# Exploring an antibody interface with a bacterial DUF1059 protein

The target is a bacterial DUF1059 domain-containing protein.

Target sequence: MKQNELGLKNGKWLIANCGNYPSESNCKVVLMAPDNQREDLLDAVVDHAVKCHGHANNRELRNEISKMLETMIVS

Starting antibody Fv, numbered sequentially along each chain: VH: QVQLQQSDAELVKPGASVKISCKASGYTSPILFIHWVKQKPEQGLEWIGYILISSGSTKYNEKFKGKATLTADKSSSTAYMQLNSLTSEDSAVYFCKMEYGHYWGQGTTLTVSS VL: DIVMTQSQKFMSTSLGNRVSVTCKASQNIRYNVAWFQQKPGQSPKTLIYSASRRASGVPDRFTGSGSGTDFTLTINNVQSEDLAEYFCQQTYTDPLTFGGGTKLEIK

Co-folded model of the target and the binder:
């Protein structure tokens, strides 16, 4: 995998990858942000889950999404 | 295919308790909210609450607090709803569903009769 | 609690026609509405979520529209198998609430 071909800044990144989970739409959306933008990423992933996957917008959803975030070190 | 399989119909006496199951199979997301819905012909559909399978976290419609208790078995992806102190007003079809109704269980008919 | 109102309890139409089932929320709920079809003796089936997104396997003659407080389920080219009751549900805030339902009859 050639992550640095995307022009990403070096450092710790957070990733939400719908492709890791089966879905009705076979969703392959990947959302990612630098670690210092965790809350911005969570806002985006929650919006995606609510709009595109039909979840209710509640704090349990956000909490579970927060636990599912993966990390990647770009170097 | 994703499927929600509910336990069989129940005929019980007033004052008893019943535990209805809802097993998710086919695929599961780590974010699996199972909602419970009551349907009576004259009163339409009422939302009882939900449970998040992974954590056991619950939310209840205030009308059903004390009546319904939601639990889950994460290892089997099974949600349970216990209904207590049954009366004839609890006679209904009860559905489980995955959040936003992507999939519905087949329903469990509860009849409370003396 | 958010009240979801389906003002028409019954609707009648002919095969091939277009019908619109309406649902009004008591407050702004953005796009947070779902539509369900329930045939006699069956469990509900999800048609539309997030106001306008069709669930998997739902024919494209079913469309959802609206935002805010006024929402519409439109059934184009009504087929005989569309004989059912249709419910809206708001998914904006707890407790989640349903409309009273609209029974579609096909003459």
């Amino acid at each position: 995998m050639k992550q640095n071909e995307l022009g990403l800044k070096n450092g710790k990144w957070l990733i939400a990858n719908c492709g890791n989970y089966p879905s009705e739409s076979n969703c392959k959306v990947v959302l990612m942000a630098p670690d210092n933008q965790r809350e911005d990423l969570l806002d985006a992933v929650v919006d995606h889950a609510v709009k595109c996957h039909g979840h209710a917008n509640n704090r349990e959803l956000r909490n579970e999404i927060s636990k599912m975030l993966e990390t990647m070190i770009v170097s | 295919q994703v499927q929600l399989q509910q336990s069989d119909a129940e005929l019980v006496k007033p004052g008893a308790s019943v535990k209805i199951s809802c097993k998710a199979s086919g695929y599961t997301s780590p974010i699996l909210f199972i909602h419970w819905v009551k349907q009576k012909p004259e009163q339409g559909l009422e939302w009882i609450g939900y449970i998040l399978i992974s954590s056991g976290s619950t939310k209840y419609n205030e009308k059903f607090k004390g009546k319904a208790t939601l639990t889950a078995d994460k290892s089997s992806s099974t949600a349970y709803m216990q209904l207590n102190s049954l009366t004839s007003e609890d006679s209904a079809v009860y559905f489980c569903k995955m959040e936003y109704g992507h999939y519905w269980g087949q329903g469990t008919t509860l009849t409370v009769s003396s | 609690d958010i009240v979801m109102t389906q003002s028409q309890k019954f609707m009648s139409t002919s095969l091939g026609n277009r019908v619109s089932v309406t649902c009004k929320a008591s407050q702004n709920i953005r796009y947070n509405v779902a539509w369900f079809q329930q045939k006699p003796g069956q469990s509900p089936k999800t048609l539309i979520y997030s106001a306008s997104r069709r669930a998997s396997g739902v024919p494209d003659r079913f469309t959802g529209s609206g935002s805010g407080t006024d929402f519409t389920l439109t059934i184009n080219n009504v087929q005989s198998e569309d004989l059912a009751e249709y419910f809206c549900q708001q998914t904006y805030t707890d407790p989640l609430t349903f409309g009273g339902g609209t029974k579609l009859e096909i003459k």

Every structure and effect described here is a computed prediction, plausible but unverified by experiment.

## Round 1

Light Y31, in CDR-L1, rests against the target's helical residues V50 and K51. What would you expect from Y to W at position 31? Expect roughly unchanged binding. Tryptophan covers the same residues, so either aromatic ring seems to serve. The starting antibody remains the best design so far.

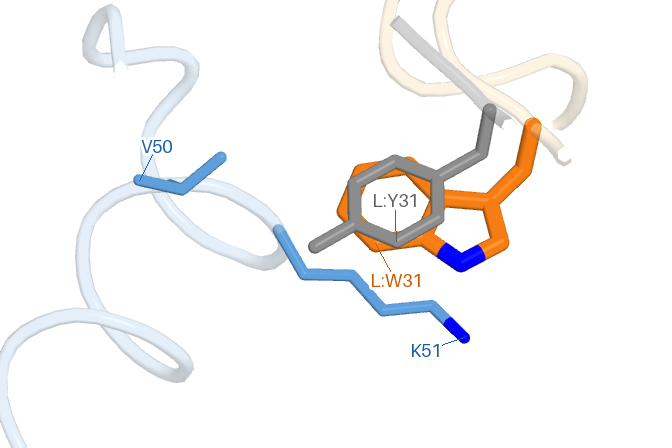
Light Y to W at position 31 beside target V50 and K51, with the old side chain gray, the new one orange and target residues blue. Each close-up shows one of several predicted models, with close polar atoms joined by dashes; the text goes by what most predictions agree on, which may be fewer bonds.

## Round 2

Heavy E99, in CDR-H3, hydrogen-bonds to target H55 and the backbone of A56, while light Y92 grazes target N57. Would a variant with heavy E to D at position 99 and light Y to N at position 92 be preferred?

No, neither design is predicted to bind better, so nothing is kept. The shorter aspartate retains the backbone bond but only leans on H55, and heavy F33 gains contact with target N58. Light N92 stays peripheral.

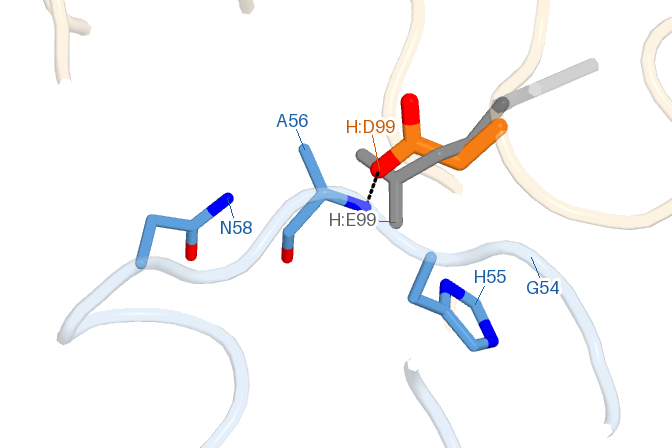
Heavy E to D at position 99, with target G54, H55, A56 and N58.

## Round 3

Heavy Y100, in CDR-H3, lies against the target's loop residues G54 and H55. Is Y to D at position 100 better, worse or a tie? A predicted tie, and tyrosine stays. Aspartate loses G54 but still touches H55, suggesting that the ring adds little in this setting.

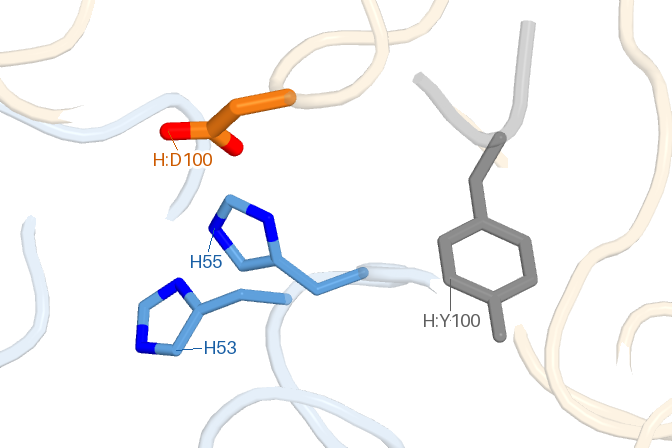
Heavy Y to D at position 100 with target H53 and H55, the old binder laid onto the new pose.

## Round 4

Heavy Y27, in CDR-H1, sits against target P22, and light Y31 covers target V50 and K51. Do heavy Y to V at position 27 and light Y to G at position 31 compromise binding?

Yes, predicted binding suffers, and both are dropped. No reliable pose emerges. Removing both rings plausibly costs nonpolar contact, though we cannot say which loss matters more.

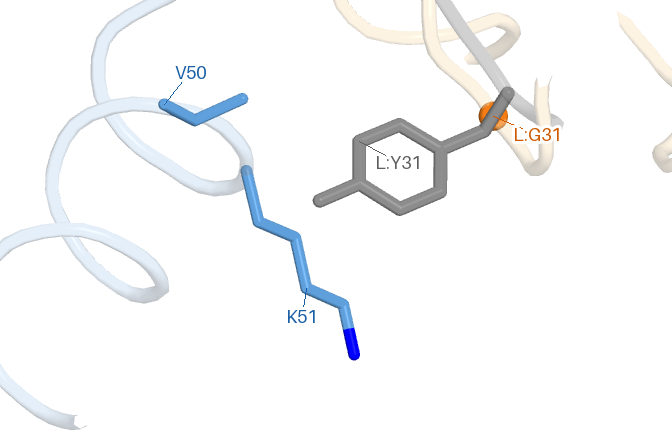
Light Y to G at position 31, with target V50 and K51.

## Round 5

Heavy F33, in CDR-H1, meets target E60 and L61. Light S50, in CDR-L2, hydrogen-bonds to the backbone of target V50 and K51. Do heavy F to H at position 33 and light S to D at position 50 strengthen or weaken the complex?

They are predicted to weaken it greatly and are discarded. The pose is uncertain, but histidine is a more polar partner for L61, and a charged aspartate cannot donate hydrogen bonds as serine does.

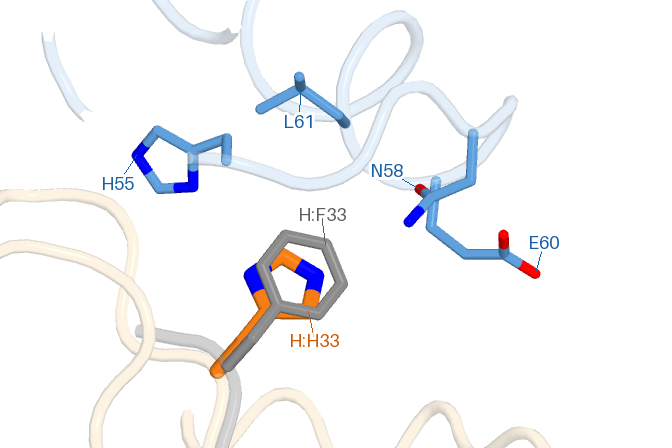
Heavy F to H at position 33 with target H55, N58, E60 and L61, the variant laid onto the earlier design's pose.

## Round 6

Heavy E99 bonds to target H55 and A56, while light N32, in CDR-L1, brushes target V50. What would you expect from heavy E to T at position 99 with light N to T at position 32?

Expect much the same binding, so the best design so far stands. Heavy T99 touches H55 without either hydrogen bond, and light T32 stays marginal. Glutamate's bonds appear dispensable here.

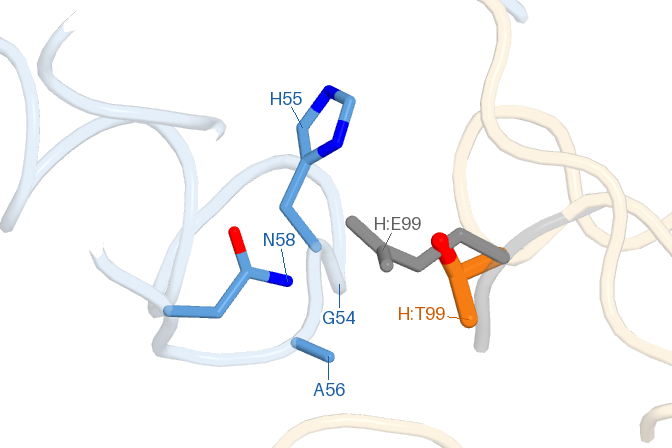
Heavy E to T at position 99, with target G54, H55, A56 and N58.

## Round 7

Heavy T28 hardly reaches target P22, while heavy S54, in CDR-H2, hydrogen-bonds to target E64. Would heavy T to R at position 28 with heavy S to R at position 54 be preferred?

No, the prediction favors neither design, and we keep the original. Heavy R28 settles against P22, but R54 finds no lasting partner despite the nearby acid, and light Y49 loses its packing on target C52. Gains and losses may cancel.

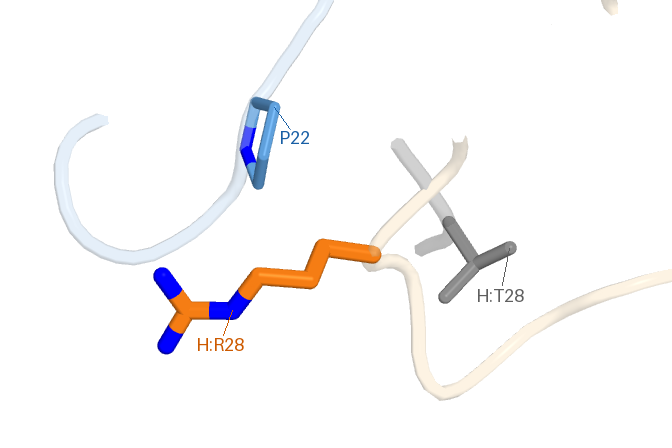
Heavy T to R at position 28, with target P22.

## Round 8

Heavy Y27 contacts target P22. Light Y49, a framework residue, spans target C52, H53 and G54 and hydrogen-bonds to the C52 backbone. Is heavy Y to W at position 27 with light Y to T at position 49 better, worse or a tie?

Worse, by prediction, so neither is kept. There is no trustworthy pose to inspect. Threonine may be too small to cover that stretch, or tryptophan may fit poorly beside P22.

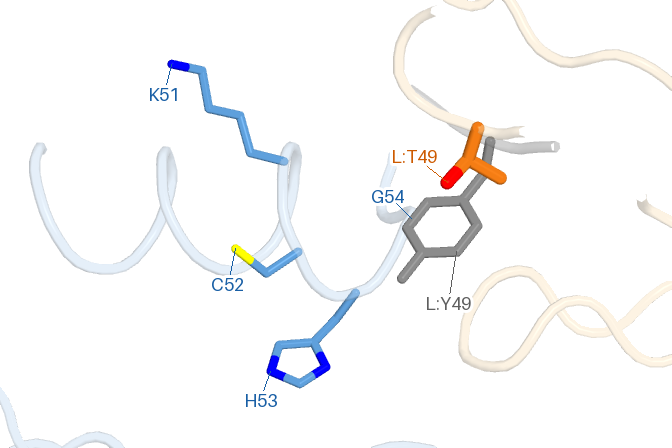
Light Y to T at position 49, with target K51, C52, H53 and G54.

## Round 9

Heavy I31, in CDR-H1, nestles against L61, E64 and M68 on a target helix, and heavy Y27 meets target P22. Do heavy Y to F at position 27 and heavy I to N at position 31 compromise binding?

Yes, predicted binding falls sharply, and the pair is rejected. With no dependable pose, suspicion falls on placing polar asparagine against leucine and methionine, although the lost tyrosine hydroxyl could contribute.

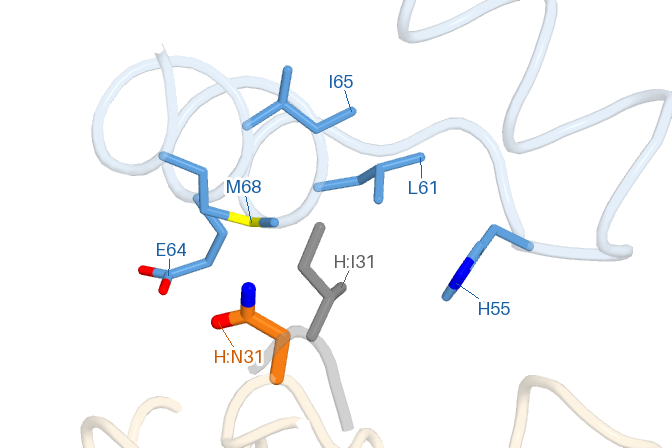
Heavy I to N at position 31 with target H55, L61, E64, I65 and M68, the variant laid onto the earlier design's pose.

## Round 10

Heavy I31 lies on target L61, E64 and M68, and light Y49 on target C52 through G54. Do heavy I to L at position 31 and light Y to F at position 49 strengthen or weaken the complex?

They strengthen the modelled complex, giving a new best design so far. Leucine keeps isoleucine's partners and also reaches target H55. Phenylalanine covers the same stretch as tyrosine without the hydrogen bond. Better nonpolar fit is a likely explanation, though the credit belongs to the pair.

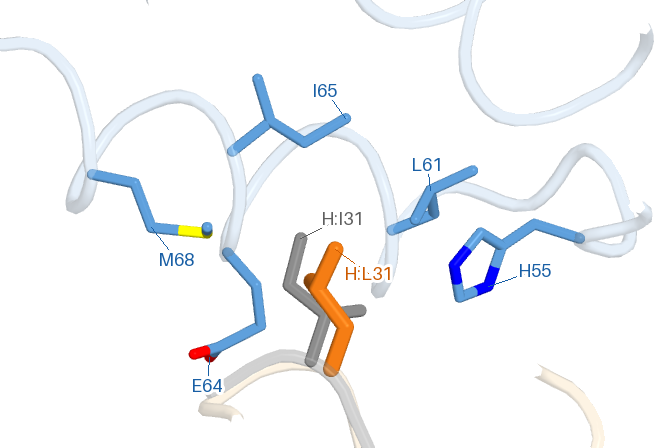
Heavy I to L at position 31, with target H55, L61, E64, I65 and M68.

## Round 11

Heavy P30, in CDR-H1, touches target Y21 and M68, and heavy L52, in CDR-H2, leans on target E64. What would you expect from heavy P to S at position 30 with heavy L to F at position 52?

Expect weaker binding; both are set aside. The pose is unresolved. Serine gives up proline's rigidity and nonpolar surface, while phenylalanine may crowd the helix.

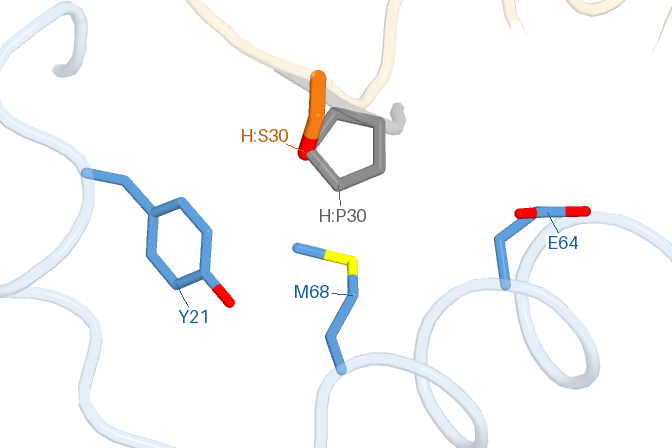
Heavy P to S at position 30, with target Y21, E64 and M68.

## Round 12

Heavy P30 contacts target Y21 and M68, and heavy E99 bonds to target H55 and A56. Would heavy P to T at position 30 with heavy E to H at position 99 be preferred?

No, the best design so far is predicted to bind far better and stays. The variant has no convincing pose. Proline's loss is again suspect, and a bulky ring might not fit at position 99, where smaller aspartate and threonine were tolerated.

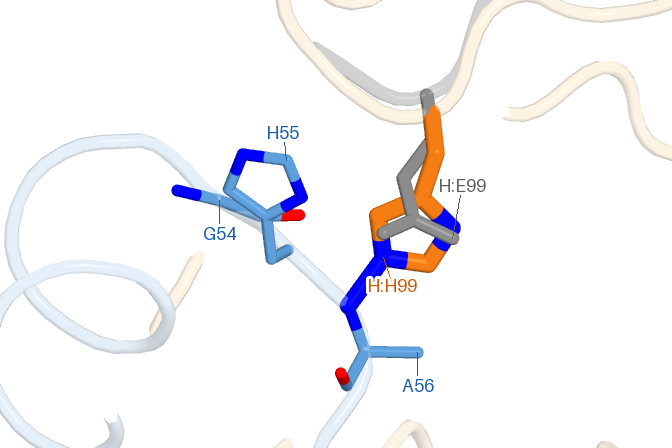
Heavy E to H at position 99, with target G54, H55 and A56.

## Round 13

Heavy L31 contacts target H55, L61, E64 and M68, while heavy Y50, in CDR-H2, now only skims target N58 and E60. Is heavy L to R at position 31 with heavy Y to T at position 50 better, worse or a tie?

Far worse in the prediction, and neither is retained. No credible pose forms. Like asparagine earlier, arginine probably suits this largely nonpolar patch poorly, even with E64 nearby, but losing the tyrosine may matter too.

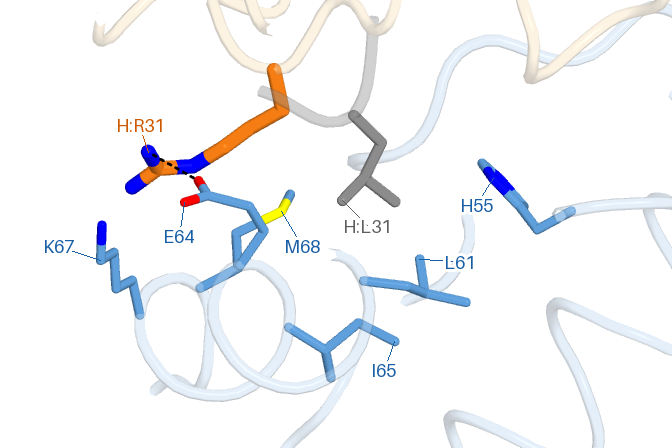
Heavy L to R at position 31, with target H55, L61, E64, I65, K67 and M68.

## Round 14

Heavy G101, in CDR-H3, scarcely touches target E24 and H53, and light D94, in CDR-L3, has no steady partner. Do heavy G to P at position 101 and light D to E at position 94 compromise binding?

They don't; predicted binding strengthens, and both join the best design so far. Proline rests against E24, heavy Y100 now reaches E24 too, and heavy H102 regains a hydrogen bond to the H53 backbone. Light E94 just brushes target N58. Proline may steady CDR-H3 in a useful shape, though it is not tested alone.

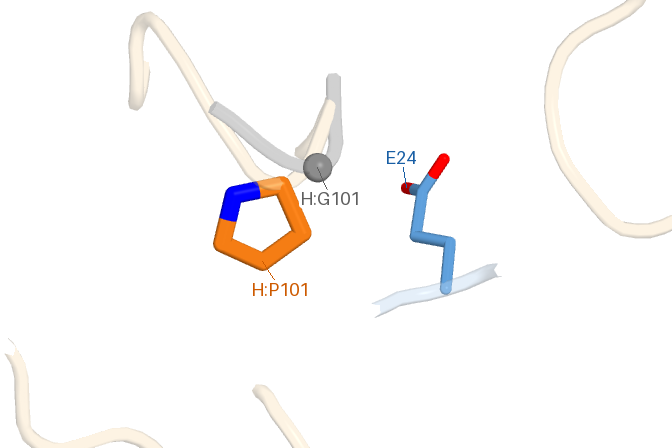
Heavy G to P at position 101, with target E24.

## Round 15

Heavy Y100 now contacts target S23, E24, H53 and H55, hydrogen-bonding to H53 and the E24 backbone. Does Y to D at position 100 strengthen or weaken this complex?

It strengthens it in the prediction and is carried forward. Aspartate keeps those hydrogen bonds but leaves H55 and sits near E24's like charge. Heavy Y50 gains a bond to target N58 and heavy H102 packs against E24, while contacts with target A56 and I65 fade.

These mixed changes do not fully explain the gain. The same substitution tied in round 3, so its value depends on the intervening changes, perhaps the neighboring proline.

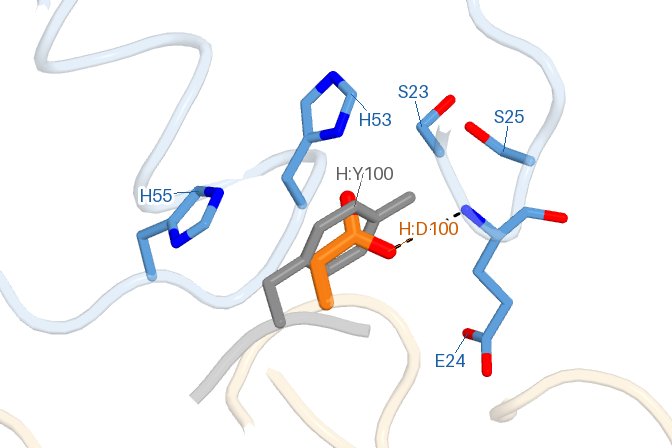
Heavy Y to D at position 100, with target S23, E24, S25, H53 and H55.

## Round 16

Heavy P101 rests on target E24, and light N32 grazes target V50. What would you expect from heavy P to R at position 101 with light N to G at position 32?

Expect weaker binding, so both are dropped. Arginine touches target S23 and E24, and glycine has no stable contact. Heavy D100 shifts toward target H55, escaping E24's charge but losing S23 and its bond to the E24 backbone. The loop's shape may matter more than offering E24 an opposite charge.

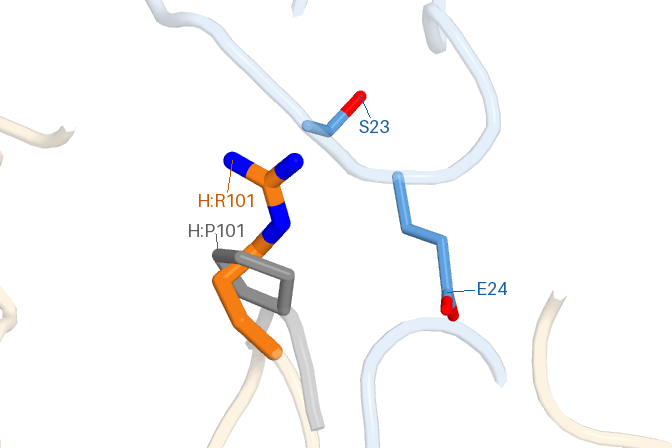
Heavy P to R at position 101, with target S23 and E24.

## Round 17

Heavy S57, in CDR-H2, touches target E60. Light R53, in CDR-L2, lies against target C52 and hydrogen-bonds to the K51 backbone. Would heavy S to N at position 57 with light R to W at position 53 be preferred?

No, the best design so far is predicted to bind better and stands. Asparagine adds a hydrogen bond to E60, but heavy Y50 loses its bond to target N58. Tryptophan keeps C52 without bonding to K51. The losses may outweigh the gain.

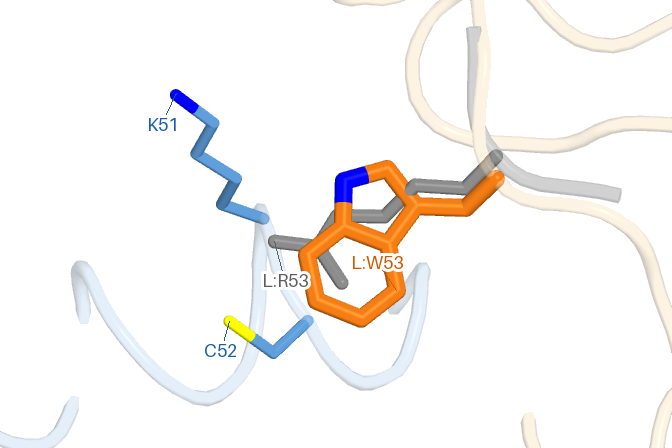
Light R to W at position 53, with target K51 and C52.

## Round 18

Heavy T28 skims target P22, while light R53 engages target K51 and C52. Is heavy T to Y at position 28 with light R to M at position 53 better, worse or a tie?

A predicted tie, so neither is adopted. Both new side chains make only glancing contact, and heavy D100 no longer sits close to target E24's charge. Arginine's backbone bond thus seems dispensable, making its loss alone a doubtful explanation for round 17.

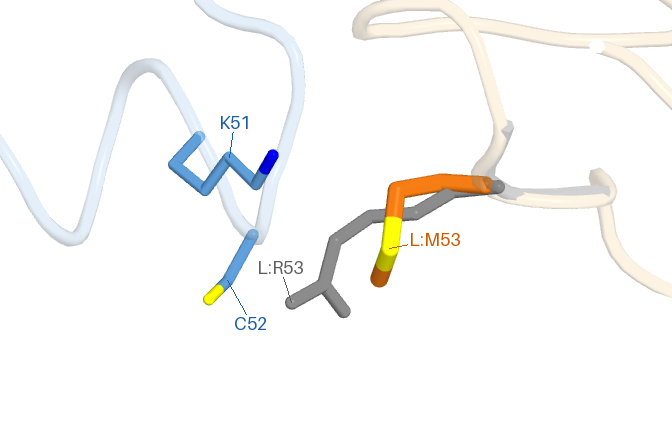
Light R to M at position 53, with target K51 and C52.

## The resulting design

The overall best comes from round 15 and is predicted to bind far better than the start, with a confidently modelled interface. It carries heavy L31, D100 and P101, and light F49 and E94.

Final sequence: VH: QVQLQQSDAELVKPGASVKISCKASGYTSPLLFIHWVKQKPEQGLEWIGYILISSGSTKYNEKFKGKATLTADKSSSTAYMQLNSLTSEDSAVYFCKMEDPHYWGQGTTLTVSS VL: DIVMTQSQKFMSTSLGNRVSVTCKASQNIRYNVAWFQQKPGQSPKTLIFSASRRASGVPDRFTGSGSGTDFTLTINNVQSEDLAEYFCQQTYTEPLTFGGGTKLEIK

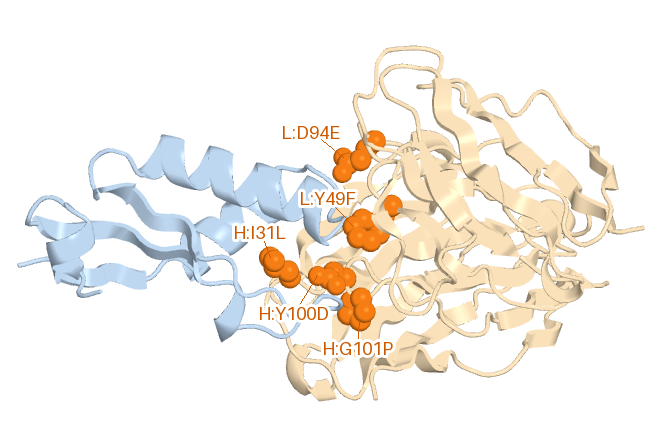
The whole final complex, with the target pale blue, the binder pale orange and side chains that differ from the start as orange spheres.

## What this target wants

Most substitutions came in pairs, so individual preferences remain inferences. The predictions favor nonpolar side chains against target Y21, L61 and M68, supplied by proline at heavy 30, leucine at heavy 31 and phenylalanine at heavy 33. They also favor keeping tyrosine at heavy 27 against target P22.

Around target S23, E24 and H53, they favor aspartate at heavy 100 followed by proline at heavy 101, with heavy H102 bonding to the target backbone. Along target V50 through G54, they favor aromatic rings at light 31 and 49, and a small hydrogen-bond donor at light 50. Heavy Y50 and S54 add polar contacts with target N58, E60 and E64, while heavy 28 appears permissive and heavy 99 tolerates smaller residues.

The predictions argue against polar or charged residues at heavy 31, replacing the prolines at heavy 30 and 101, and swapping contacting aromatic rings at light 31 or 49 for small side chains. Nor do they reward simply placing arginine near a target acid: fit and loop shape appear to count for more.